Student: The target is a STAS domain-containing protein from Streptomyces, possibly just one domain of it. The binder is a nanobody of 116 residues. Here are the two starting sequences.
Target: MFEDSGVFCEIEVRRSGAMTVAVLRGELDLSAAHQVGPVLVRLVDGPGTDLVLDLRQVSFLDCGGIGMLCRVRNQALARQGRLRLVVDSPFLLRTLRVLGLEGPLGVMPGLDRDPARASAEASG
Starting binder: QVQLQESGGGLVQAGGSLRLSCVASGRLSDNYFMVWFRQAPGKERKFVAAISDDDTLYAESVKGRFTISRDNAKNTVHLQMNSLKPEDTAVYYCHSIDLTNLKDYWGKGTQVTVSS

Folding the sequences together gives this model.
């Protein structure tokens, strides 16, 4: 209604086989959760959906946004799917770690997504 | 089932203090965290503070003025609010997430009104 804050969390969705990737951009607080949460819940409403949320362009995350992530994860599990997160921000990772959510929310190992590190592991 | 009940709200002059409490009844697992949110009239509900085991998180707008703590004997979480400002006027909600199943629970809220 109002406004003009101009700061929404933007979402871009791509499918690859059975896997769905949603890229989020911006700030992920409770207001953003109201905007993008319903879209994400619909993405995992189909049985067996493998959803990856790419949070690498998310600049801010608080417990409002975290509540949304928990709801999406629970919907995915209720439909025999899963949720995984791609996160490389030290501040977002610290927030998830402090709250004990890295495992439950499926934070993917950063090394698998970093070509330089993946090459080093393969050569070692 | 888990139910959360807030208390401690009321009317206070700017510069004053209030202490909110949130009591959880029912069965939480051994592993959960508690959050305070607040909602000013006509605004979205916003994060205030969270506590998980020994760690705390605060919104920038309340750092240094608010302190979240937990009473292990009673499944009770407190929010000590000092140096209150009219901008702190809101309904304050308690929120909990059980880390074993990521189910969340909300209280009904308690009104805090800070007059100038």
């Amino acid at each position: 209604m109002f406004e003009d804050s101009g700061v929404f969390c933007e979402i871009e969705v791509r499918r690859s086989g059975a896997m769905t990737v949603a890229v989020l951009r911006g700030e992920l607080d409770l207001s953003a959760a109201h905007q993008v949460g319903p879209v994400l819940v619909r993405l995992v409403d189909g049985p067996g959906t493998d959803l990856v949320l790419d949070l690498r362009q998310v600049s801010f995350l608080d417990c409002g946004g975290i509540g949304m992530l928990c709801r999406v994860r629970n919907q995915a599990l209720a439909r025999q799917g899963r949720l995984r997160l791609v996160v490389d921000s030290p501040f977002l990772l610290r927030t998830l770690r402090v709250l004990g959510l890295e495992g439950p929310l499926g934070v993917m190992p950063g090394l698998d997504r970093d070509p330089a590190r993946a090459s080093a592991e393969a050569s070692g | 089932q888990v139910q959360l009940q807030e208390s401690g709200g009321g009317l206070v002059q700017a510069g004053g203090s209030l202490r909110l409490s949130c009591v959880a009844s029912g069965r939480l697992s051994d592993n959960y965290f508690m959050v305070w949110f607040r909602q000013a009239p006509g605004k979205e509900r916003k994060f205030v503070a969270a506590i998980s085991d020994d760690d705390t998180l605060y919104a920038e707008s309340v750092k240094g003025r608010f302190t979240i703590s937990r009473d292990n004997a009673k499944n009770t979480v407190h929010l000590q609010m000092n140096s209150l400002k009219p901008e702190d006027t809101a309904v304050y909600y308690c929120h909990s997430i059980d880390l074993t199943n990521l189910k969340d629970y909300w209280g009904k809220g308690t009104q805090v009104t800070v007059s100038s």
What does the site look like?

Tutor: STAS domains take their name from sulfate transporters and anti-sigma factor antagonists. The site is mostly helical and largely greasy: L30, C63, I66, C70, V98, L99, L101, P104 and L105 of the target. Polar groups sit among them, including S31, D62, R71, R73 and N74, along with the small glycines G64, G67 and G100. In the starting model, the binder's framework residues F37, R45 and F47 cover the L30 to G64 side, CDR2 lies against V98 and L99, and CDR3 reaches C70, R73 and N74. Residues are numbered sequentially along each chain, not by an antibody scheme. The structures and the binding outcomes are all computed estimates, and only experiments could confirm them.

Student: Start with L102I, in CDR3. Is binding better after this substitution, or not?

Tutor: Not. It's predicted to be far worse, so the parent sequence stays. The binder's L102 packs against the target's C70, R73 and P104, and its backbone hydrogen-bonds to N74. With I102, the model no longer places the binder reliably. Isoleucine is just as greasy and the same size, so my inference is that side-chain shape matters here.

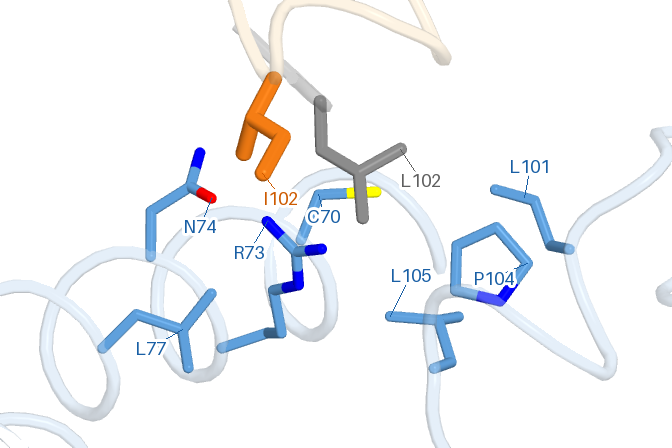
L102I with the variant laid onto the parent's pose, near the target's C70, R73, N74, L77, L101, P104 and L105; the old side chain is gray, the new one orange and the target's residues blue. Throughout, dashed lines are the polar contacts of just the one model drawn; the text follows the consensus of the predictions, so the two can differ.

Student: I'm deciding whether to order the F33I/D54A variant, which changes CDR1 and CDR2. Does it bind better or worse than the parent sequence?

Tutor: Better; binding is predicted to improve, and both substitutions carry forward. I33 still packs on the target's L99 and L101, as F33 did. Position 54 has no steady target contact before or after. Elsewhere, the binder's S52 gains a hydrogen bond to the backbone of V98. The two changes came together, so neither can claim the gain.

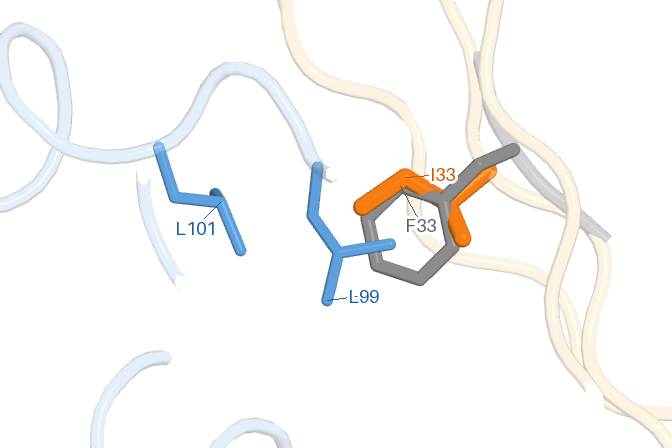
F33I beside the target's L99 and L101.

Student: Assuming the A50V/N101W variant were built, with one change in CDR2 and one in CDR3, would it beat the parent sequence?

Tutor: Probably not; it's predicted to fall far short, and the parent is kept. A50 only grazes the target's C63 and L99, while V50 packs on both. W101 keeps the backbone hydrogen bond to N74 that N101 made. But the binder's I33 loses L101, and its L102 loses L105. Perhaps the added bulk pushes neighbours out of place, though the pair can't show which residue is to blame.

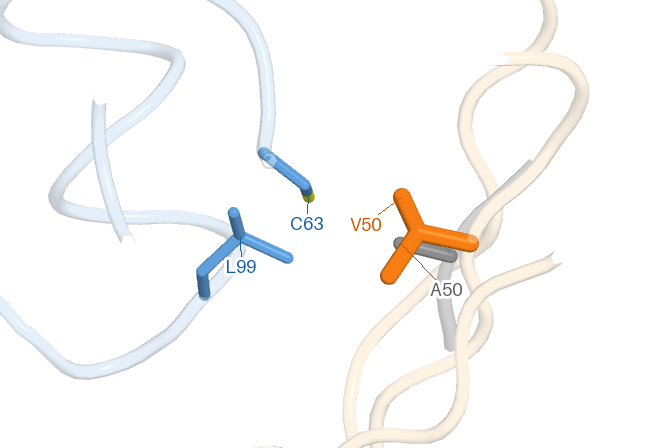
A50V beside the target's C63 and L99.

Student: How does L57D/D104W, in CDR2 and CDR3, alter the way the binder recognises the target?

Tutor: Recognition worsens greatly in the prediction, so neither change is kept. In the parent, L57 lies lightly against the target's R94, T95 and L99, and D104 forms a salt bridge with R71. In the variant, neither new residue can be placed with confidence. One possible reason is that a charged D57 sits poorly beside greasy L99, but W104 arrived with it, so the cause stays open.

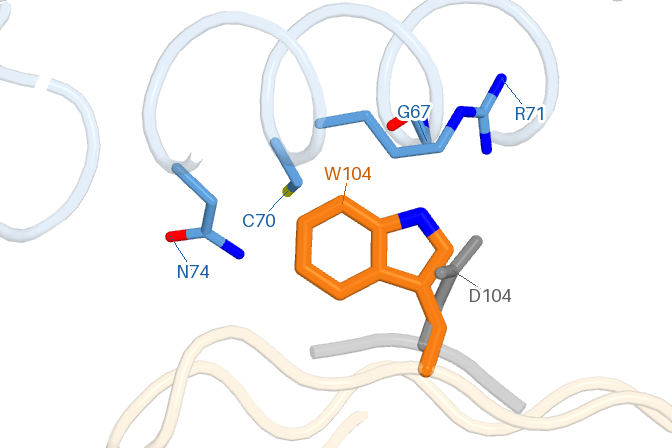
D104W with the variant laid onto the parent's pose, near the target's G67, C70, R71 and N74.

Student: Is the interaction likely to be reinforced by I97T/L102Y, both in CDR3?

Tutor: No, likely undermined, and by a large margin; the parent stands. I97 makes light contact with the target's I66 and C70. L102 packs on C70, R73, P104 and L105, with its backbone bonded to N74. The variant has no dependable placement. Tyrosine is larger than leucine and carries a hydroxyl, which may not suit that pocket, but I97T's share is unknown.

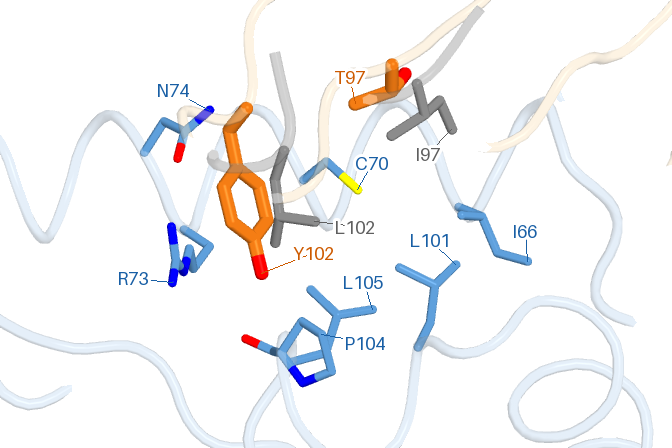
L102Y and I97T with the variant laid onto the parent's pose, near the target's I66, C70, R73, N74, L101, P104 and L105.

Student: Does D104Q, a single CDR3 substitution, strengthen or weaken the complex?

Tutor: It's predicted to strengthen it, and Q104 joins the parent sequence. D104's salt bridge with the target's R71 is gone. Instead, Q104's side chain hydrogen-bonds to the backbone of G67 and packs against that glycine. Elsewhere, the binder's E44 gains a hydrogen bond to S31, and its K46 a salt bridge with D4. I infer that a longer, uncharged side chain suits this spot better than a short acid.

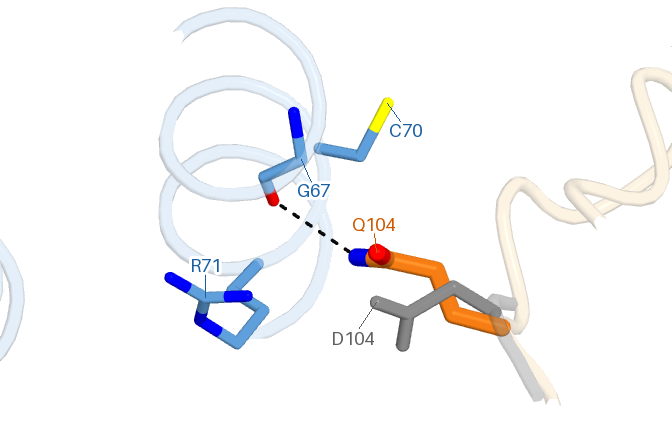
D104Q near the target's G67, C70 and R71.

Student: Is binding better after S52G/D55I, both in CDR2, or not?

Tutor: Not. It's predicted to be far worse, and the parent is unchanged. S52 hydrogen-bonds to the backbone of the target's V98 and packs on L99; G52 keeps neither contact. I55 still packs on V98, as D55 did. The salt bridge from the binder's K46 to D4 also disappears. Glycine has no side chain to replace serine's contacts, which may explain much of the drop, but D55I can't be cleared.

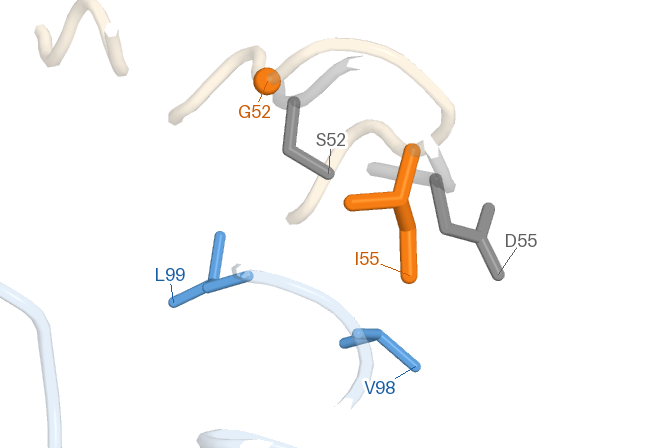
S52G and D55I beside the target's V98 and L99.

Student: I'm weighing an order for the L99I variant, meaning the binder's own L99 in CDR3. Better or worse than the parent sequence?

Tutor: Better; binding is predicted to improve, and I99 carries forward. The binder's residue packs on the target's L101 both before and after. The K46 salt bridge with D4 is lost, yet the design still comes out ahead. The contacts don't explain the gain.

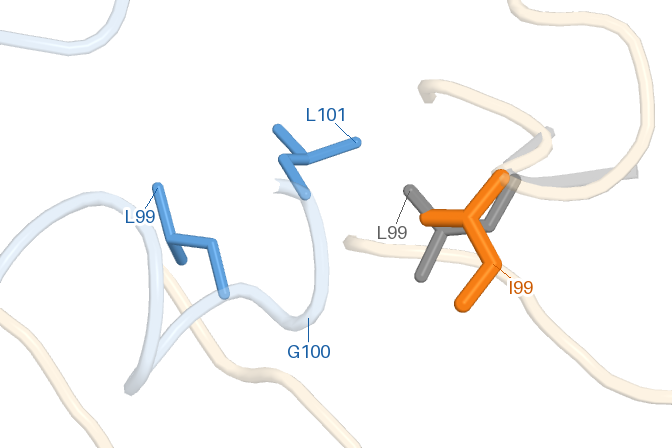
L99I in the binder, near the target's L99, G100 and L101.

Student: Suppose the N101T variant, in CDR3, were built. Would it beat the parent sequence?

Tutor: Probably not; they're predicted to be about even, so the parent keeps N101. Its contact is a hydrogen bond from the binder's backbone to the target's N74, and T101 makes the same one. That bond doesn't come from the side chain, which probably explains why this swap costs nothing.

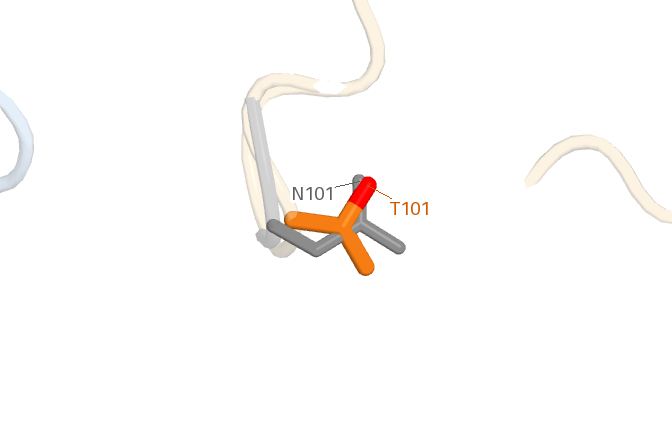
N101T, with no target residue close enough to be drawn.

Student: How does S52R/L57S, in CDR2, alter recognition?

Tutor: Recognition is predicted to worsen, and the parent remains. R52 looks busier than S52: it hydrogen-bonds to the backbones of the target's V98 and L99, and packs on L99 and G100. Meanwhile S57 loses the light touch L57 had on T95 and L99, and the binder's E44 loses its bond to S31. Swapping greasy leucine for small, polar serine may cost more than the arginine brings, but the pair can't be separated.

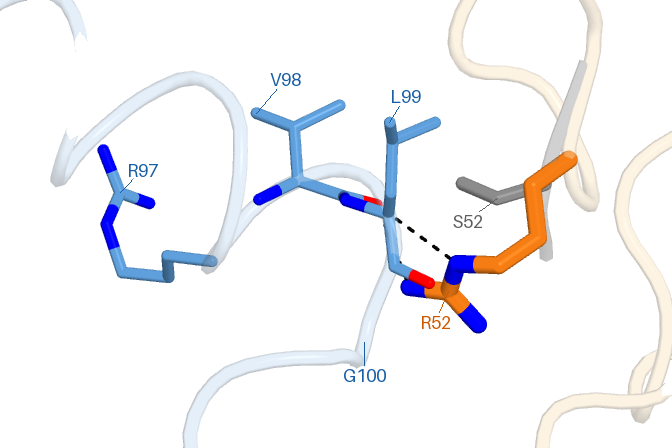
S52R near the target's R97, V98, L99 and G100.

Student: Is the interaction likely to be reinforced by Q104D?

Tutor: No, likely undermined; binding is predicted to be worse, and Q104 stays. D104 recovers the salt bridge with the target's R71 but gives up the hydrogen bond and packing at G67. This is the D104Q comparison run backwards, with I99 now in the background, and it agrees: the contacts at G67 seem worth more than the charge pair.

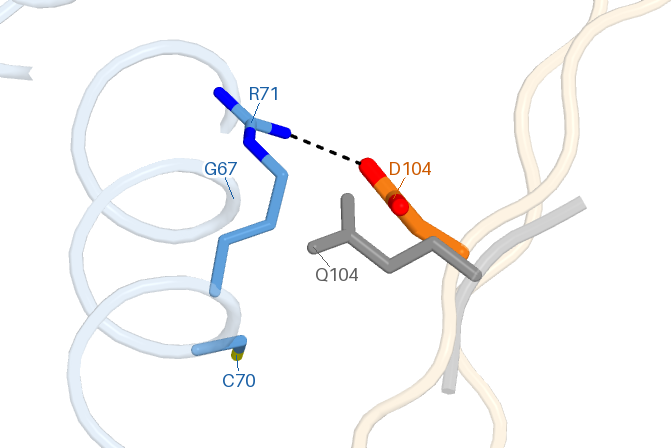
Q104D near the target's G67, C70 and R71.

Student: Does A50S/Q104N, in CDR2 and CDR3, strengthen or weaken the complex?

Tutor: It's predicted to weaken it severely, and the parent holds. The binder settles in a different pose, where N104 packs on the target's E12 and V13 and hydrogen-bonds to the backbone of V13. S50 has no steady contact, where A50 had a slight one with C63 and L99. Asparagine has the same amide as glutamine on a shorter chain, so it may not reach G67. A50S could also contribute.

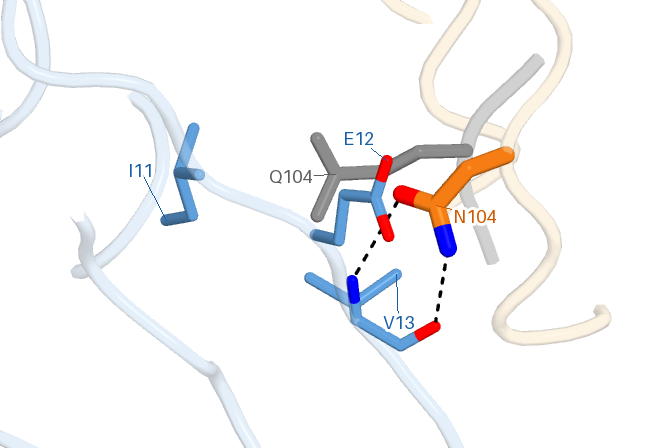
Q104N with the old binder laid onto the new pose, near the target's I11, E12 and V13.

Student: Is binding better after A54S/I99P, or not?

Tutor: Not better; it's predicted to be about unchanged, so the parent keeps A54 and I99. S54 loses a faint contact with the target's V98. P99 only skims L101 and P104, where I99 packed on L101. The looser contacts don't show up as weaker predicted binding, and as a pair the two could be masking opposite effects.

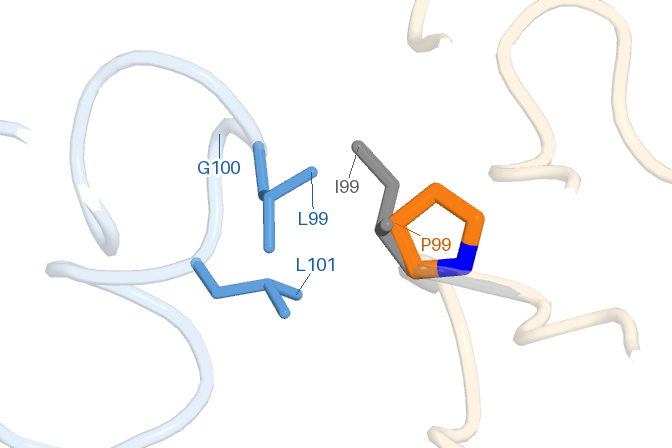
I99P near the target's L99, G100 and L101.

Student: I might order L102K. Does it bind better or worse than the parent sequence?

Tutor: Worse; binding is predicted to drop sharply, and L102 stays. The leucine's packing on the target's C70, R73, P104 and L105 and its backbone bond to N74 are all replaced. The binder shifts to another pose, with K102 against F91. A positive charge probably fits badly in a greasy patch that also holds the target's positive R73.

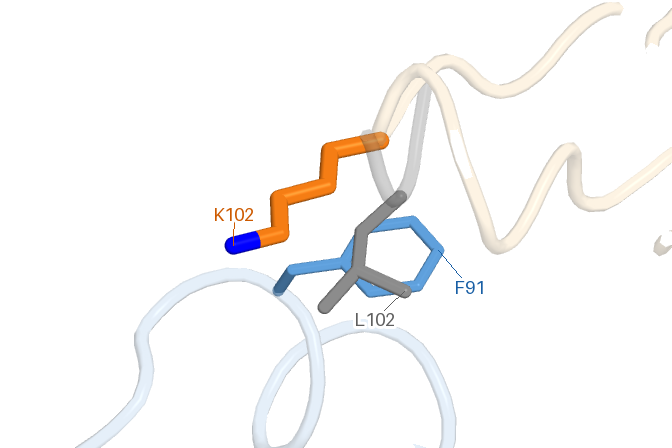
L102K with the old binder laid onto the new pose, beside the target's F91.

Student: Were S52F/I99Y built, in CDR2 and CDR3, would it beat the parent sequence?

Tutor: Probably not; it's predicted to fall far short, and the parent stands. S52's bond to the V98 backbone and its packing on the target's L99 have no reliable replacement, nor does I99's packing on L101. Both new side chains are large and aromatic, so crowding is a fair guess, but either could be responsible.

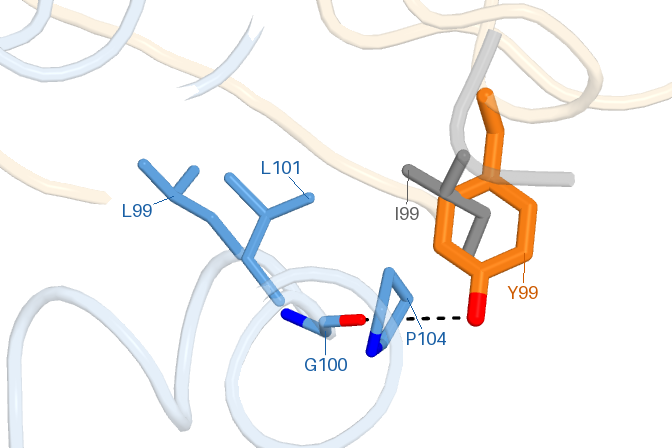
I99Y near the target's L99, G100, L101 and P104.

Student: How does I97S/I99Q, both in CDR3, alter recognition?

Tutor: Recognition is predicted to worsen greatly, and both isoleucines stay. The pose changes: S97 now packs on the target's L99, while Q99 lightly meets D62, C63 and F91. The old contacts, I97 with I66 and C70 and I99 with L101, are gone. Two greasy residues became polar at once, which may loosen CDR3's hold on a greasy surface.

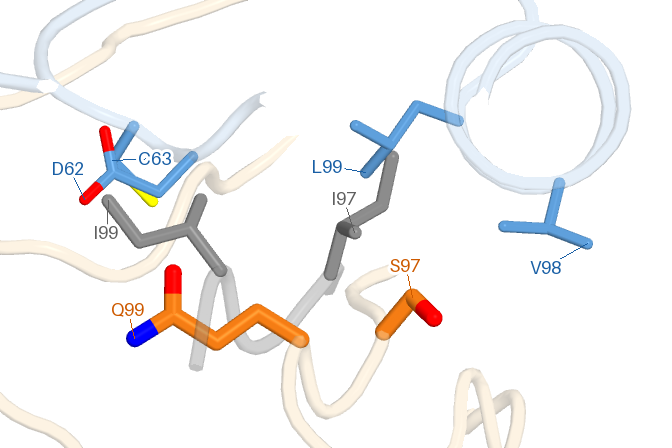
I99Q and I97S with the old binder laid onto the new pose, near the target's D62, C63, V98 and L99.

Student: Is the interaction likely to be reinforced by N101L?

Tutor: No, likely undermined, with a large predicted loss; N101 stays. L101 in the binder still makes the backbone hydrogen bond to the target's N74, but the binder's E44 loses its bond to S31. Those contacts don't account for so large a drop.

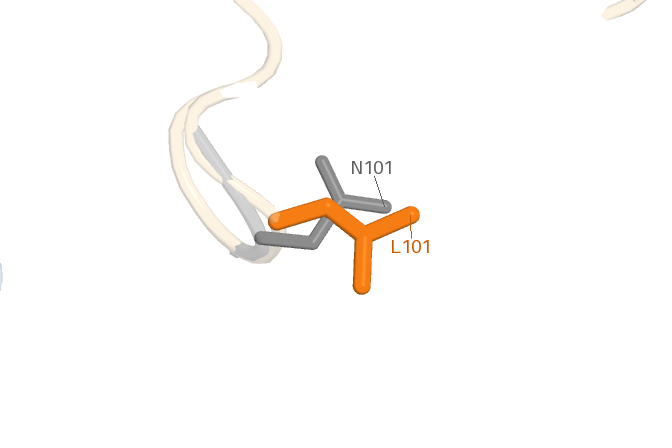
N101L, with no target residue close enough to be drawn.

Student: So which design ends up on top?

Tutor: The parent sequence as it now stands, carrying F33I, D54A, L99I and D104Q. It is predicted to bind far better than the starting design, with a confidently modelled interface.
Final binder: QVQLQESGGGLVQAGGSLRLSCVASGRLSDNYIMVWFRQAPGKERKFVAAISDADTLYAESVKGRFTISRDNAKNTVHLQMNSLKPEDTAVYYCHSIDITNLKQYWGKGTQVTVSS

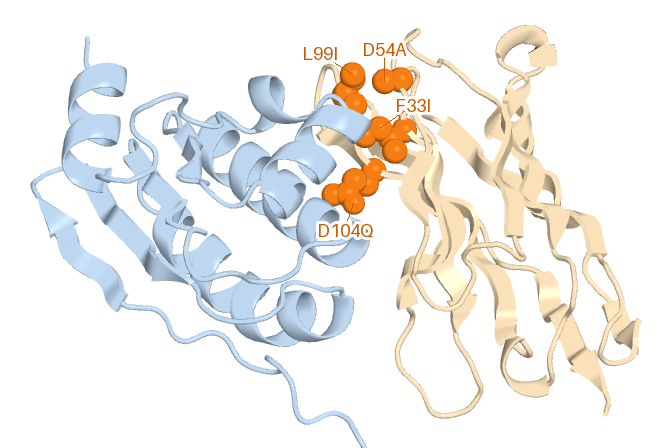
The whole final complex, with the target in pale blue, the binder in pale orange and the side chains that differ from the start as orange spheres.

Student: What does this target want from a binder, then?

Tutor: Above all, the predictions favor leucine at 102, against C70, R73, P104 and L105. Isoleucine and lysine each fail there alone, and tyrosine fails in a pair. At 104 they favor glutamine, which reaches G67; aspartate is worse, and asparagine and tryptophan fare badly in pairs. At 99, a medium-sized greasy side chain suits the target's L101: isoleucine beats leucine, proline ties in a pair, and tyrosine and glutamine sit in failed pairs.

At 101, the backbone bond to N74 survives every substitution, yet only threonine matches asparagine, so avoid leucine and probably tryptophan. In CDR2, serine at 52 is the safe choice for V98 and L99, since glycine, arginine and phenylalanine all appear in losing pairs. Paired evidence also leans towards small alanine at 50 and greasy residues at 57 and 97. Isoleucine at 33 works against L99 and L101, though its gain is shared with D54A. The framework contacts from V35, F37, R45 and F47 were never varied, so keeping them is caution, not a tested lesson.

The broad lesson is to match the greasy surface with side chains of the right shape, and not to assume that a salt bridge or an extra hydrogen bond will improve predicted binding.